Mutational analysis of a minibinder against a DUF3617 domain-containing protein

The target is a DUF3617 domain-containing protein from Halomonadaceae. Its binding site is formed by β-strands bearing both nonpolar and polar side chains, together with adjoining loops and helices that carry acidic and aromatic residues.

Target sequence: MLRKSLIATLLVTASLPAWAFELKPGLWEQTIESNALGGETPQEMTDQQCITEEEAKDPEAAFRSDFSEAGFTDIEFTQSGNTVHASASNSYGDQDVEINITITQHSEEHTTSKTELISSETITTTQENRWIAGDC

Starting binder, 65 residues: QPPRKRRSLRFFLRHFFVQVFVEALEQSERGRFVLSEALLDYLYDAIRGDPELRELFERVARRRQ

Folding the sequences together gives this model.
């Protein structure tokens, strides 16, 4: 019995495309807090931003485009469950600058994020984003 | 009316980068924090070329006063 049972083309369960970070297109309200250098009082702002259907479909491409246009070349983007971790560093600088971003999607209408710029000091910005309308 | 395609900062990064730019200008006056020239040039051009980013920059700068 031994001949050839190898047709083992082992069928790995093909992983479907990795979970993609998805945002609902439309108008979002953003609440932003940041510590200033010096650490005295976090500043809070609100704003509204439109997400297009294109951006909503491929947020990673939008991130990579923004970092590339800002001069970063060591861009990492990783998704795990409902959380995205992204990082980049400036490879041309005479000063090392590293950016780390964590985005958590709580629902298709609600995300939070934390962004850190690490250089000689650290600037941290947190953002809460909530969808409010389907058109801008 | 100028077109819009130039450097753009998107949903998760626009506030962060504007805050970084304002902080870099203020720290440069104090001698404590320096960004690369390339990043400063990018942020300057992006903010100057986009009315919404200019408005955001003015709001951020006022709130830090």
């Amino acid at each position: 019995m031994l001949r050839k049972s190898l047709i083992a083309t082992l069928l790995v369960t093909a992983s479907l495309p990795a979970w993609a970070f998805e945002l609902k297109p439309g108008l979002w309200e953003q609440t932003i807090e940041s510590n200033a250098l010096g650490g005295e009082t976090p500043q809070e702002m609100t704003d509204q931003q439109c997400i297009t259907e294109e951006e909503a479909k491929d947020p990673e491409a939008a991130f990579r485009s923004d970092f590339s246009e800002a001069g970063f070349t060591d861009i990492e983007f990783t998704q795990s469950g409902n959380t995205v971790h992204a990082s980049a560093s400036n490879s041309y600088g005479d000063q090392d600058v590293e950016i780390n971003i964590t985005i958590t999607q709580h629902s298709e209408e609600h995300t939070t994020s934390k962004t850190e710029l690490i250089s000689s000091e650290t600037i941290t910005t947190t953002q809460e984003n909530r969808w409010i309308a389907g058109d801008c | 009316q100028p077109p819009r395609k130039r450097r753009s900062l998107r949903f998760f990064l626009r506030h962060f980068f504007v805050q970084v730019f304002v902080e870099a200008l203020e720290q440069s006056e104090r001698g404590r924090f320096v960004l690369s020239e390339a990043l400063l040039d990018y942020l300057y051009d992006a903010i100057r070329g986009d009315p919404e980013l200019r408005e955001l920059f003015e709001r951020v700068a006022r709130r830090r006063q």

All structures and changes in binding described here are computed, not measured. Each round mutates the incumbent, the best binder so far. Initially, binder helix 1 contacts the target's strands and nearby residues, helix 2 meets target Glu69, Ala70 and Phe72, and helix 3 lies against target Glu44 through Asp47.

1. The first mutation is Phe11→Tyr, and predicted binding worsens greatly. In helix 1, binder Phe11 sits among target Leu23, Trp28, Gln49, Ile51 and Asn129. Tyrosine adds only a hydroxyl, yet the variant cannot be placed reliably on the target. The pocket may lack the room or the hydrogen-bonding partner that a polar tip requires.

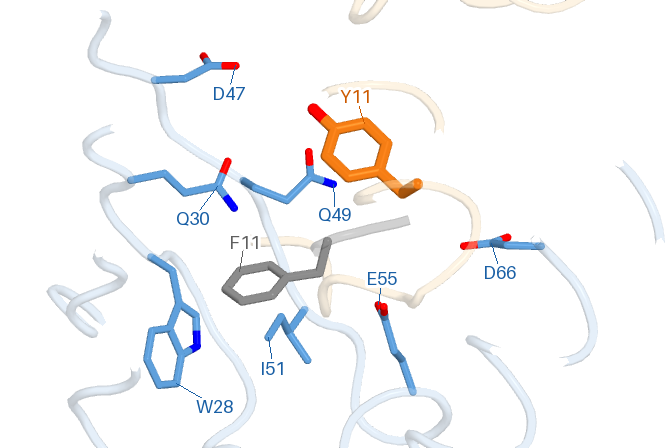
Phe11→Tyr laid onto the earlier pose, with the old side chain in gray, the new one in orange, and target residues including Trp28, Gln49 and Ile51 in blue. Dashes in these pictures mark polar contacts in a single prediction; the text counts only contacts that most of the models share.

2. For Arg14→Tyr + Arg64→Lys, the model expects binding to fall. Binder Arg14, in helix 1, rests against target Gln49, while Arg64, in helix 3, only grazes target Ala36 and Leu37. No dependable pose emerges for the variant. The more engaged Arg14 is the likelier source of the loss, but this round does not separate the two mutations.

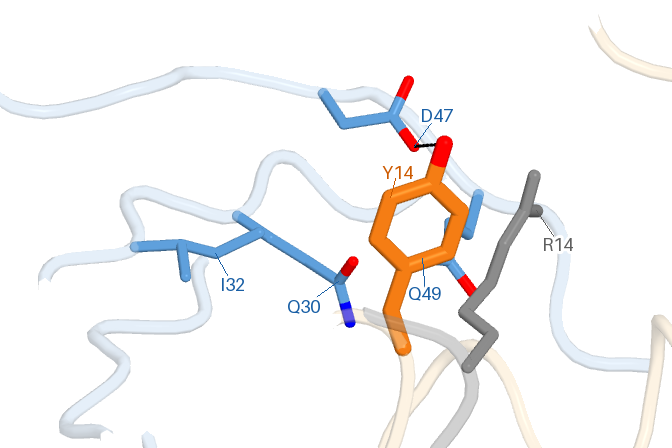
Arg14→Tyr with target Gln30, Ile32, Asp47 and Gln49.

3. The Phe12→Leu form of the binder is predicted to grip the target less tightly. Binder Phe12 projects from helix 1 toward target Phe21, Leu23 and Ile103. Leucine is also hydrophobic, but smaller and not aromatic, and the variant's placement is uncertain. This suggests that nonpolar character alone is insufficient here.

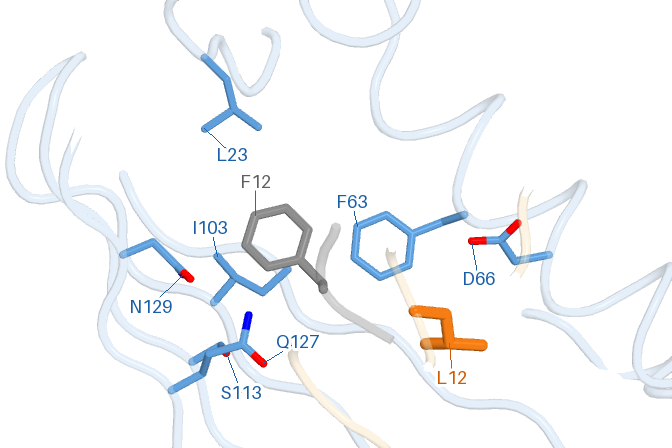
Phe12→Leu laid onto the earlier pose, with target Leu23, Phe63, Ile103 and Gln127.

4. Set against the incumbent, Phe12→Val underperforms in the prediction. Valine is shorter still and, being β-branched, less suited to a helix. With no reliable pose, its contacts cannot be assigned, but both replacements of binder Phe12 are consistent with a large ring being needed to fill the space by target Leu23 and Ile103.

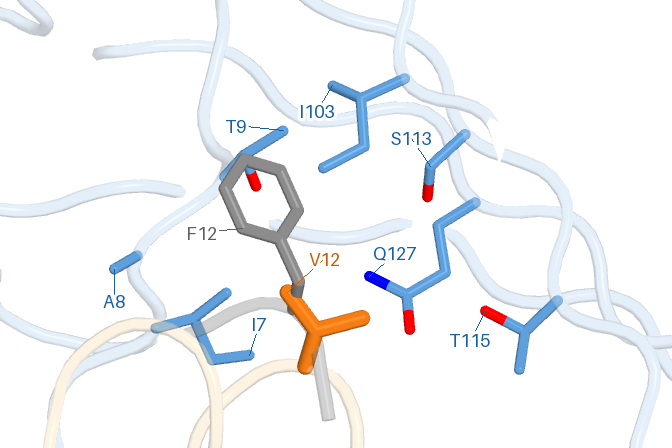
Phe12→Val with target Ile7, Ala8, Thr9, Ile103 and Gln127.

5. In this model, Arg10→Asn appears to leave the binder far better at binding the target. Binder Arg10, in the loop before helix 1, has no persistent partner. Asn10 lies against target Phe63 and hydrogen-bonds to target Asp66 through both side chain and backbone. The backbones of binder Phe11 and Leu39 also gain hydrogen bonds to target Glu55 and Ala70, respectively, although Phe11 leaves target Leu23. Asparagine often caps the start of a helix and may here fasten that end to the target. The mutation is carried forward.

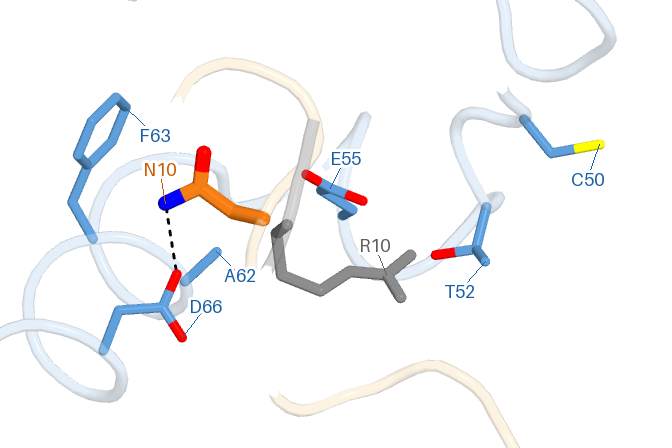
Arg10→Asn with target Glu55, Phe63 and Asp66.

6. The mutation considered next is Ser8→Met, and predicted binding worsens. Ser8, in the binder's opening loop, only brushes target Asp66, whereas methionine reaches target Leu23 and Glu55 in a shifted pose. New contacts include a hydrogen bond from binder His15 to target Asp47, but binder Asn10 loses its bonds to target Asp66, and Phe11 its bond to target Glu55. The added packing apparently does not repay these losses.

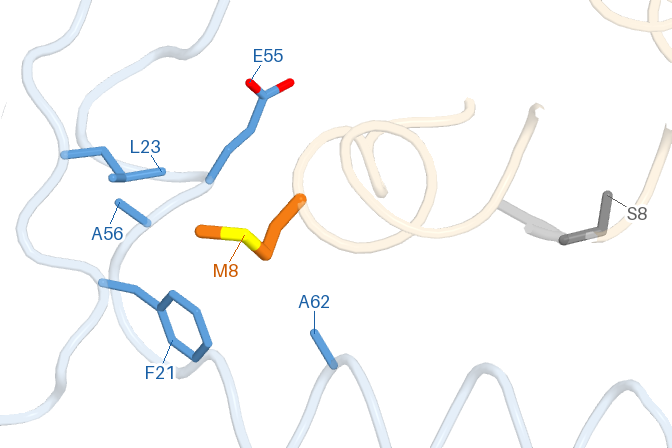
Ser8→Met, the old binder laid onto the new pose, with target Phe21, Leu23 and Glu55.

7. For Phe33→Trp, the model expects binding to hold about level. Binder Phe33, in the loop between helices 1 and 2, contacts target Leu117, Glu121 and Ile123, while the bulkier tryptophan merely skims target Gln95 and Ser120. The original ring packing thus seems to contribute little. The incumbent stays.

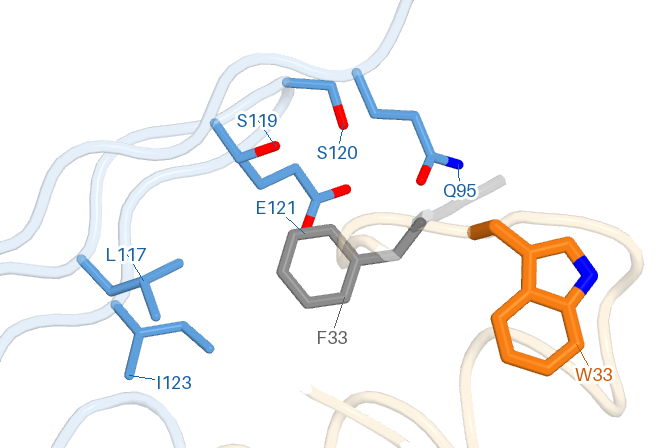
Phe33→Trp with target Gln95, Leu117, Ser120, Glu121 and Ile123.

8. The Arg14→Asn form is predicted to grip the target far less tightly. Binder Arg14 lies along target Gln49 and hydrogen-bonds to it, and with asparagine the model finds no convincing arrangement of the complex. Although asparagine can form hydrogen bonds, it lacks arginine's reach and positive charge, either of which may matter on this acidic target.

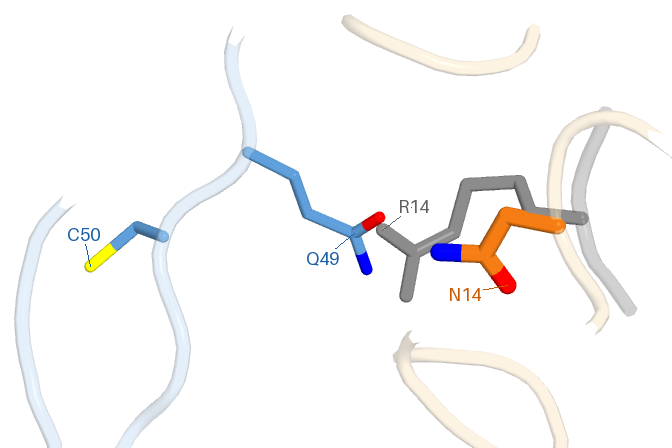
Arg14→Asn with target Gln49 and Cys50.

9. Compared with the incumbent, Leu35→Val + Arg59→Leu roughly matches it in predicted binding. In the binder's central loop, Leu35 makes only glancing contacts, while valine settles against target Leu117. In helix 3, Leu59 preserves contact with target Met45 but gives up arginine's salt bridge to target Asp47. The backbone bond between binder Leu39 and target Ala70 also disappears. These effects may be small or may cancel, and neither mutation is kept.

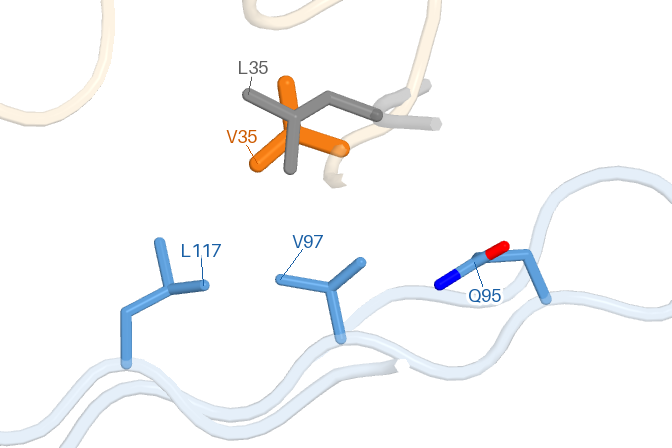
Leu35→Val with target Gln95, Val97 and Leu117.

10. In this model, His15→Phe appears to leave the binder much worse at binding. Binder His15, in helix 1, touches target Ile32 and Met45, whereas phenylalanine meets target Gln30, Ile32 and Asp47. The pose moves and, despite new contacts further along the chain, hydrogen bonds from binder Asn10 to target Asp66 and from binder Phe11 to target Glu55 are lost. A larger, wholly nonpolar ring probably suits this partly polar surface less well than histidine.

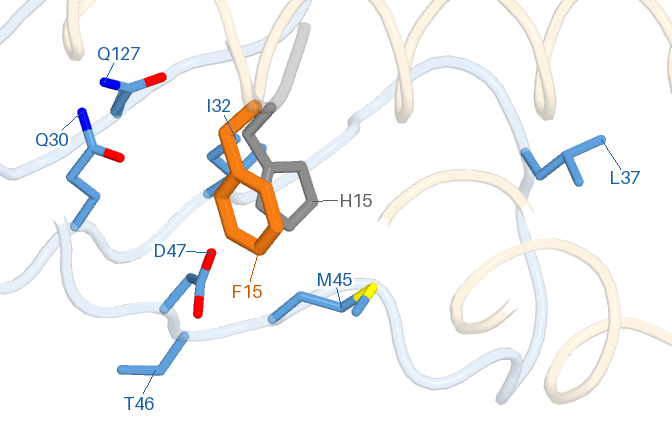
His15→Phe with target Gln30, Ile32, Met45 and Asp47.

11. This round concerns Ser36→Pro, and predicted binding improves. Binder Ser36, in the loop before helix 2, has only marginal contacts, whereas proline nestles against target Tyr92, Gln95 and Val97. Its ring supplies nonpolar surface and may stiffen the loop. The pose also shifts: binder Phe11 moves from target Trp28 toward target Glu55 and Ala62, and binder Asn10 loses its side-chain bond to target Asp66, so the effect need not be purely local. Pro36 joins Asn10 in the incumbent.

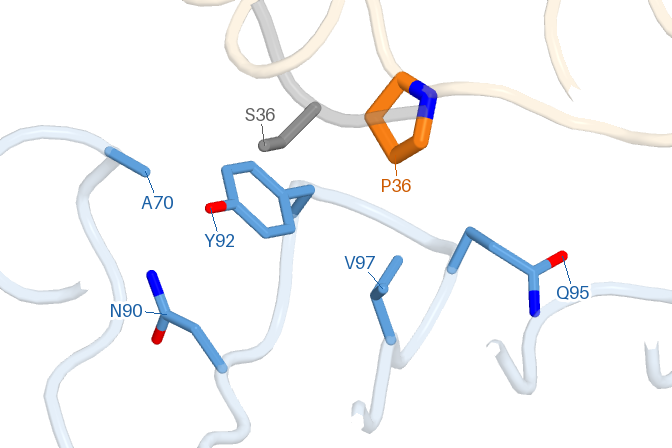
Ser36→Pro with target Tyr92, Gln95 and Val97.

12. For Arg14→Ser + Gln27→Val, the model expects binding to fall sharply. In the incumbent's helix 1, Arg14 forms a salt bridge with target Glu55 and a backbone hydrogen bond to target Gln49, while Gln27 touches target Leu37. Neither shorter replacement keeps a stable contact, and the repositioned binder loses the backbone bond from Asn10 to target Asp66. Removal of Arg14 is a plausible cause given round 8, although Val27 may contribute.

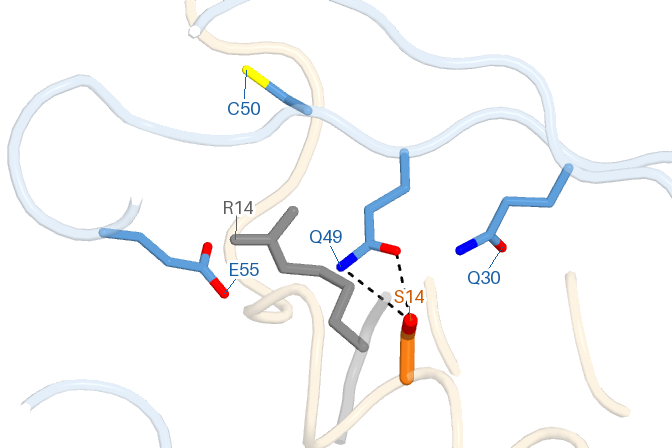
Arg14→Ser with target Gln30, Gln49, Cys50 and Glu55.

13. The Val34→Ile + Ala38→Glu form is predicted to grip the target more tightly. At binder loop position 34, backbone hydrogen bonds switch from target Ser119 and Ser120 to target Gln95 and Ser119, and valine's packing is lost. In helix 2, Glu38 leans on target Tyr92, as alanine does. The clearer gains are distant: in the adjusted pose, binder Arg7 bonds to the backbone of target Cys50 and pairs with target Glu55, and binder Asn10 regains its side-chain bond to target Asp66. Local contacts do not readily explain the improvement, and neither mutation can be credited alone. Both are carried forward.

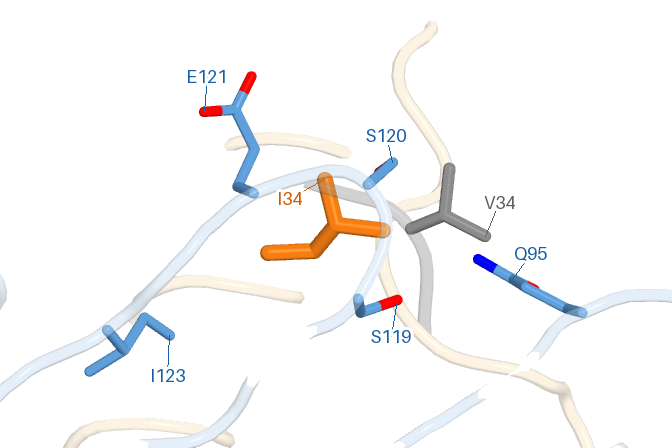
Val34→Ile with target Gln95, Ser119 and Ser120.

14. Against the incumbent, Leu35→Arg underperforms by a wide predicted margin. Binder Leu35 now rests on target Leu117, and arginine exchanges this hydrophobic contact for a backbone hydrogen bond to target Gln95. Binder Glu23 approaches the like-charged target Glu121, while binder Arg6 and Arg7 lose salt bridges to target Glu69 and Glu55, respectively. Together with the tolerated valine of round 9, this suggests a preference for a nonpolar side chain.

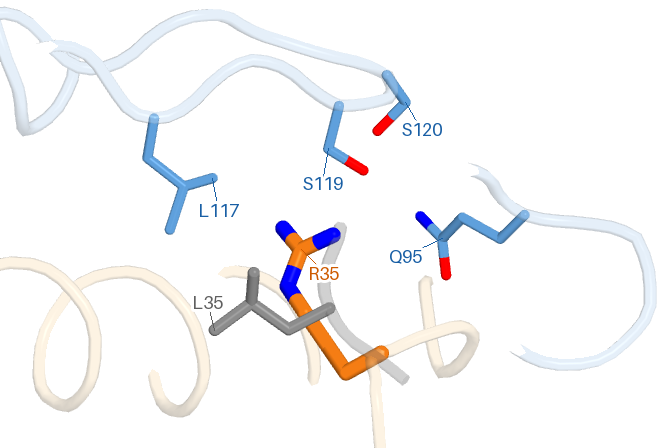
Leu35→Arg with target Gln95, Leu117, Ser119 and Ser120.

15. In this model, Phe16→Thr appears to leave the binder far worse at binding. From helix 1, binder Phe16 spans target strand residues Ile99, Thr115, Glu116, Leu117 and Thr125. Threonine instead touches target Phe67 in a displaced pose, and binder Arg7 loses its hold on target Cys50, Thr52 and Glu55. A small polar side chain presumably cannot cover the broad patch beneath the ring.

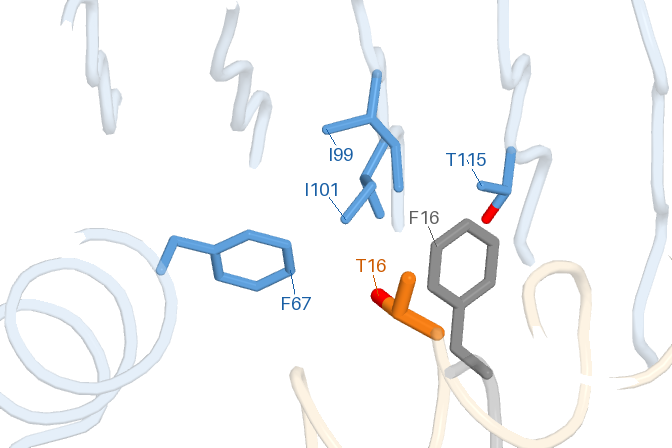
Phe16→Thr, the old binder laid onto the new pose, with target Phe67, Ile99, Ile101 and Thr115.

16. The mutation examined here is Leu9→Val, and predicted binding is about unchanged. Leu9, in the binder's opening loop, lies against target Asp66, which valine scarcely reaches. Contacts of binder Arg7 with target Thr52 and of binder Phe17 with target Ile99 also lapse. Packing a hydrocarbon against an aspartate probably offers little to begin with. The incumbent retains Leu9.

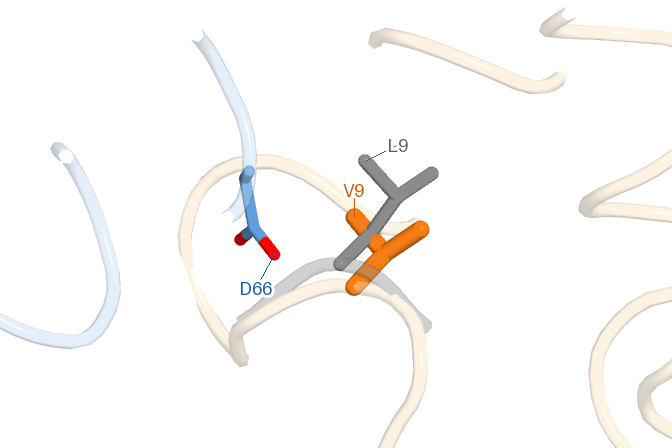
Leu9→Val with target Asp66.

17. For Phe11→Glu, the model expects binding to fall steeply. Binder Phe11 is surrounded by target Trp28, Gln30, Gln49, Ile51 and Asn129. Glutamate forfeits that packing and brings a negative charge close to target Glu55. The binder shifts, with its Arg6 losing target Glu69 and its Arg7 losing target Cys50 and Thr52. Repulsion probably adds to the cost, but the failure of neutral tyrosine points to a more specific need for a well-fitted nonpolar ring.

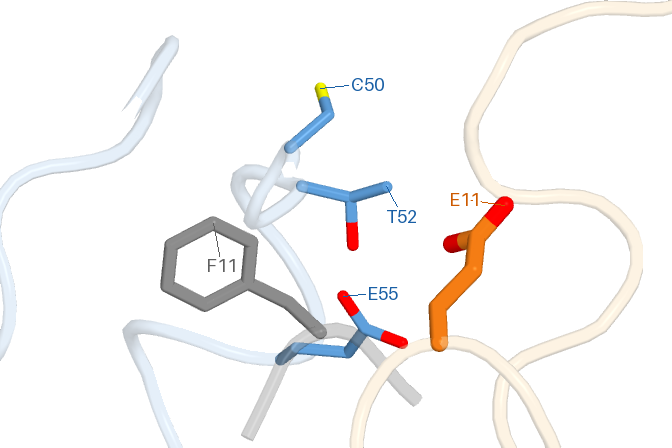
Phe11→Glu, the old binder laid onto the new pose, with target Cys50, Thr52 and Glu55.

The best design overall is that of round 13, carrying Arg10→Asn + Val34→Ile + Ser36→Pro + Ala38→Glu. It is predicted to bind far better than the starting binder, and its interface is modelled with confidence.

Final sequence: QPPRKRRSLNFFLRHFFVQVFVEALEQSERGRFILPEELLDYLYDAIRGDPELRELFERVARRRQ

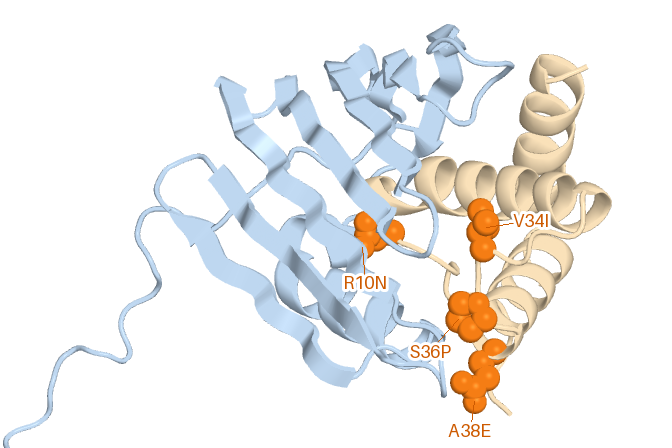
The whole final complex, with the target in pale blue, the binder in pale orange and the side chains that differ from the start as orange spheres.

For this target, the predictions favor an aromatic core on binder helix 1: Phe11 by target Trp28 and Ile51, Phe12 by target Leu23, Phe63 and Ile103, and Phe16 across target Ile99, Thr115 and Leu117. Beside it they favor specific polar residues, namely a short hydrogen-bonding Asn10 at target Asp66, a long cationic Arg14 at target Gln49, and His15 near target Asp47. Binder Arg6 and Arg7 complement target Glu55, Asp66 and Glu69, although neither is tested by mutation. In the binder's central loop, the preference is for a nonpolar residue at position 35, facing target Leu117, and proline at 36, facing target Tyr92 and Val97. Binder Ile34 and Glu38 are supported only as a pair, and positions 9 and 33 tolerate the conservative changes tried.

The predictions disfavor shrinking the core phenylalanines, adding a hydroxyl or negative charge at binder position 11, replacing Arg14, and placing phenylalanine at 15 or arginine at 35. They also weigh against extra packing, such as that of binder Met8, when it comes at the expense of the hydrogen bonds at the start of helix 1.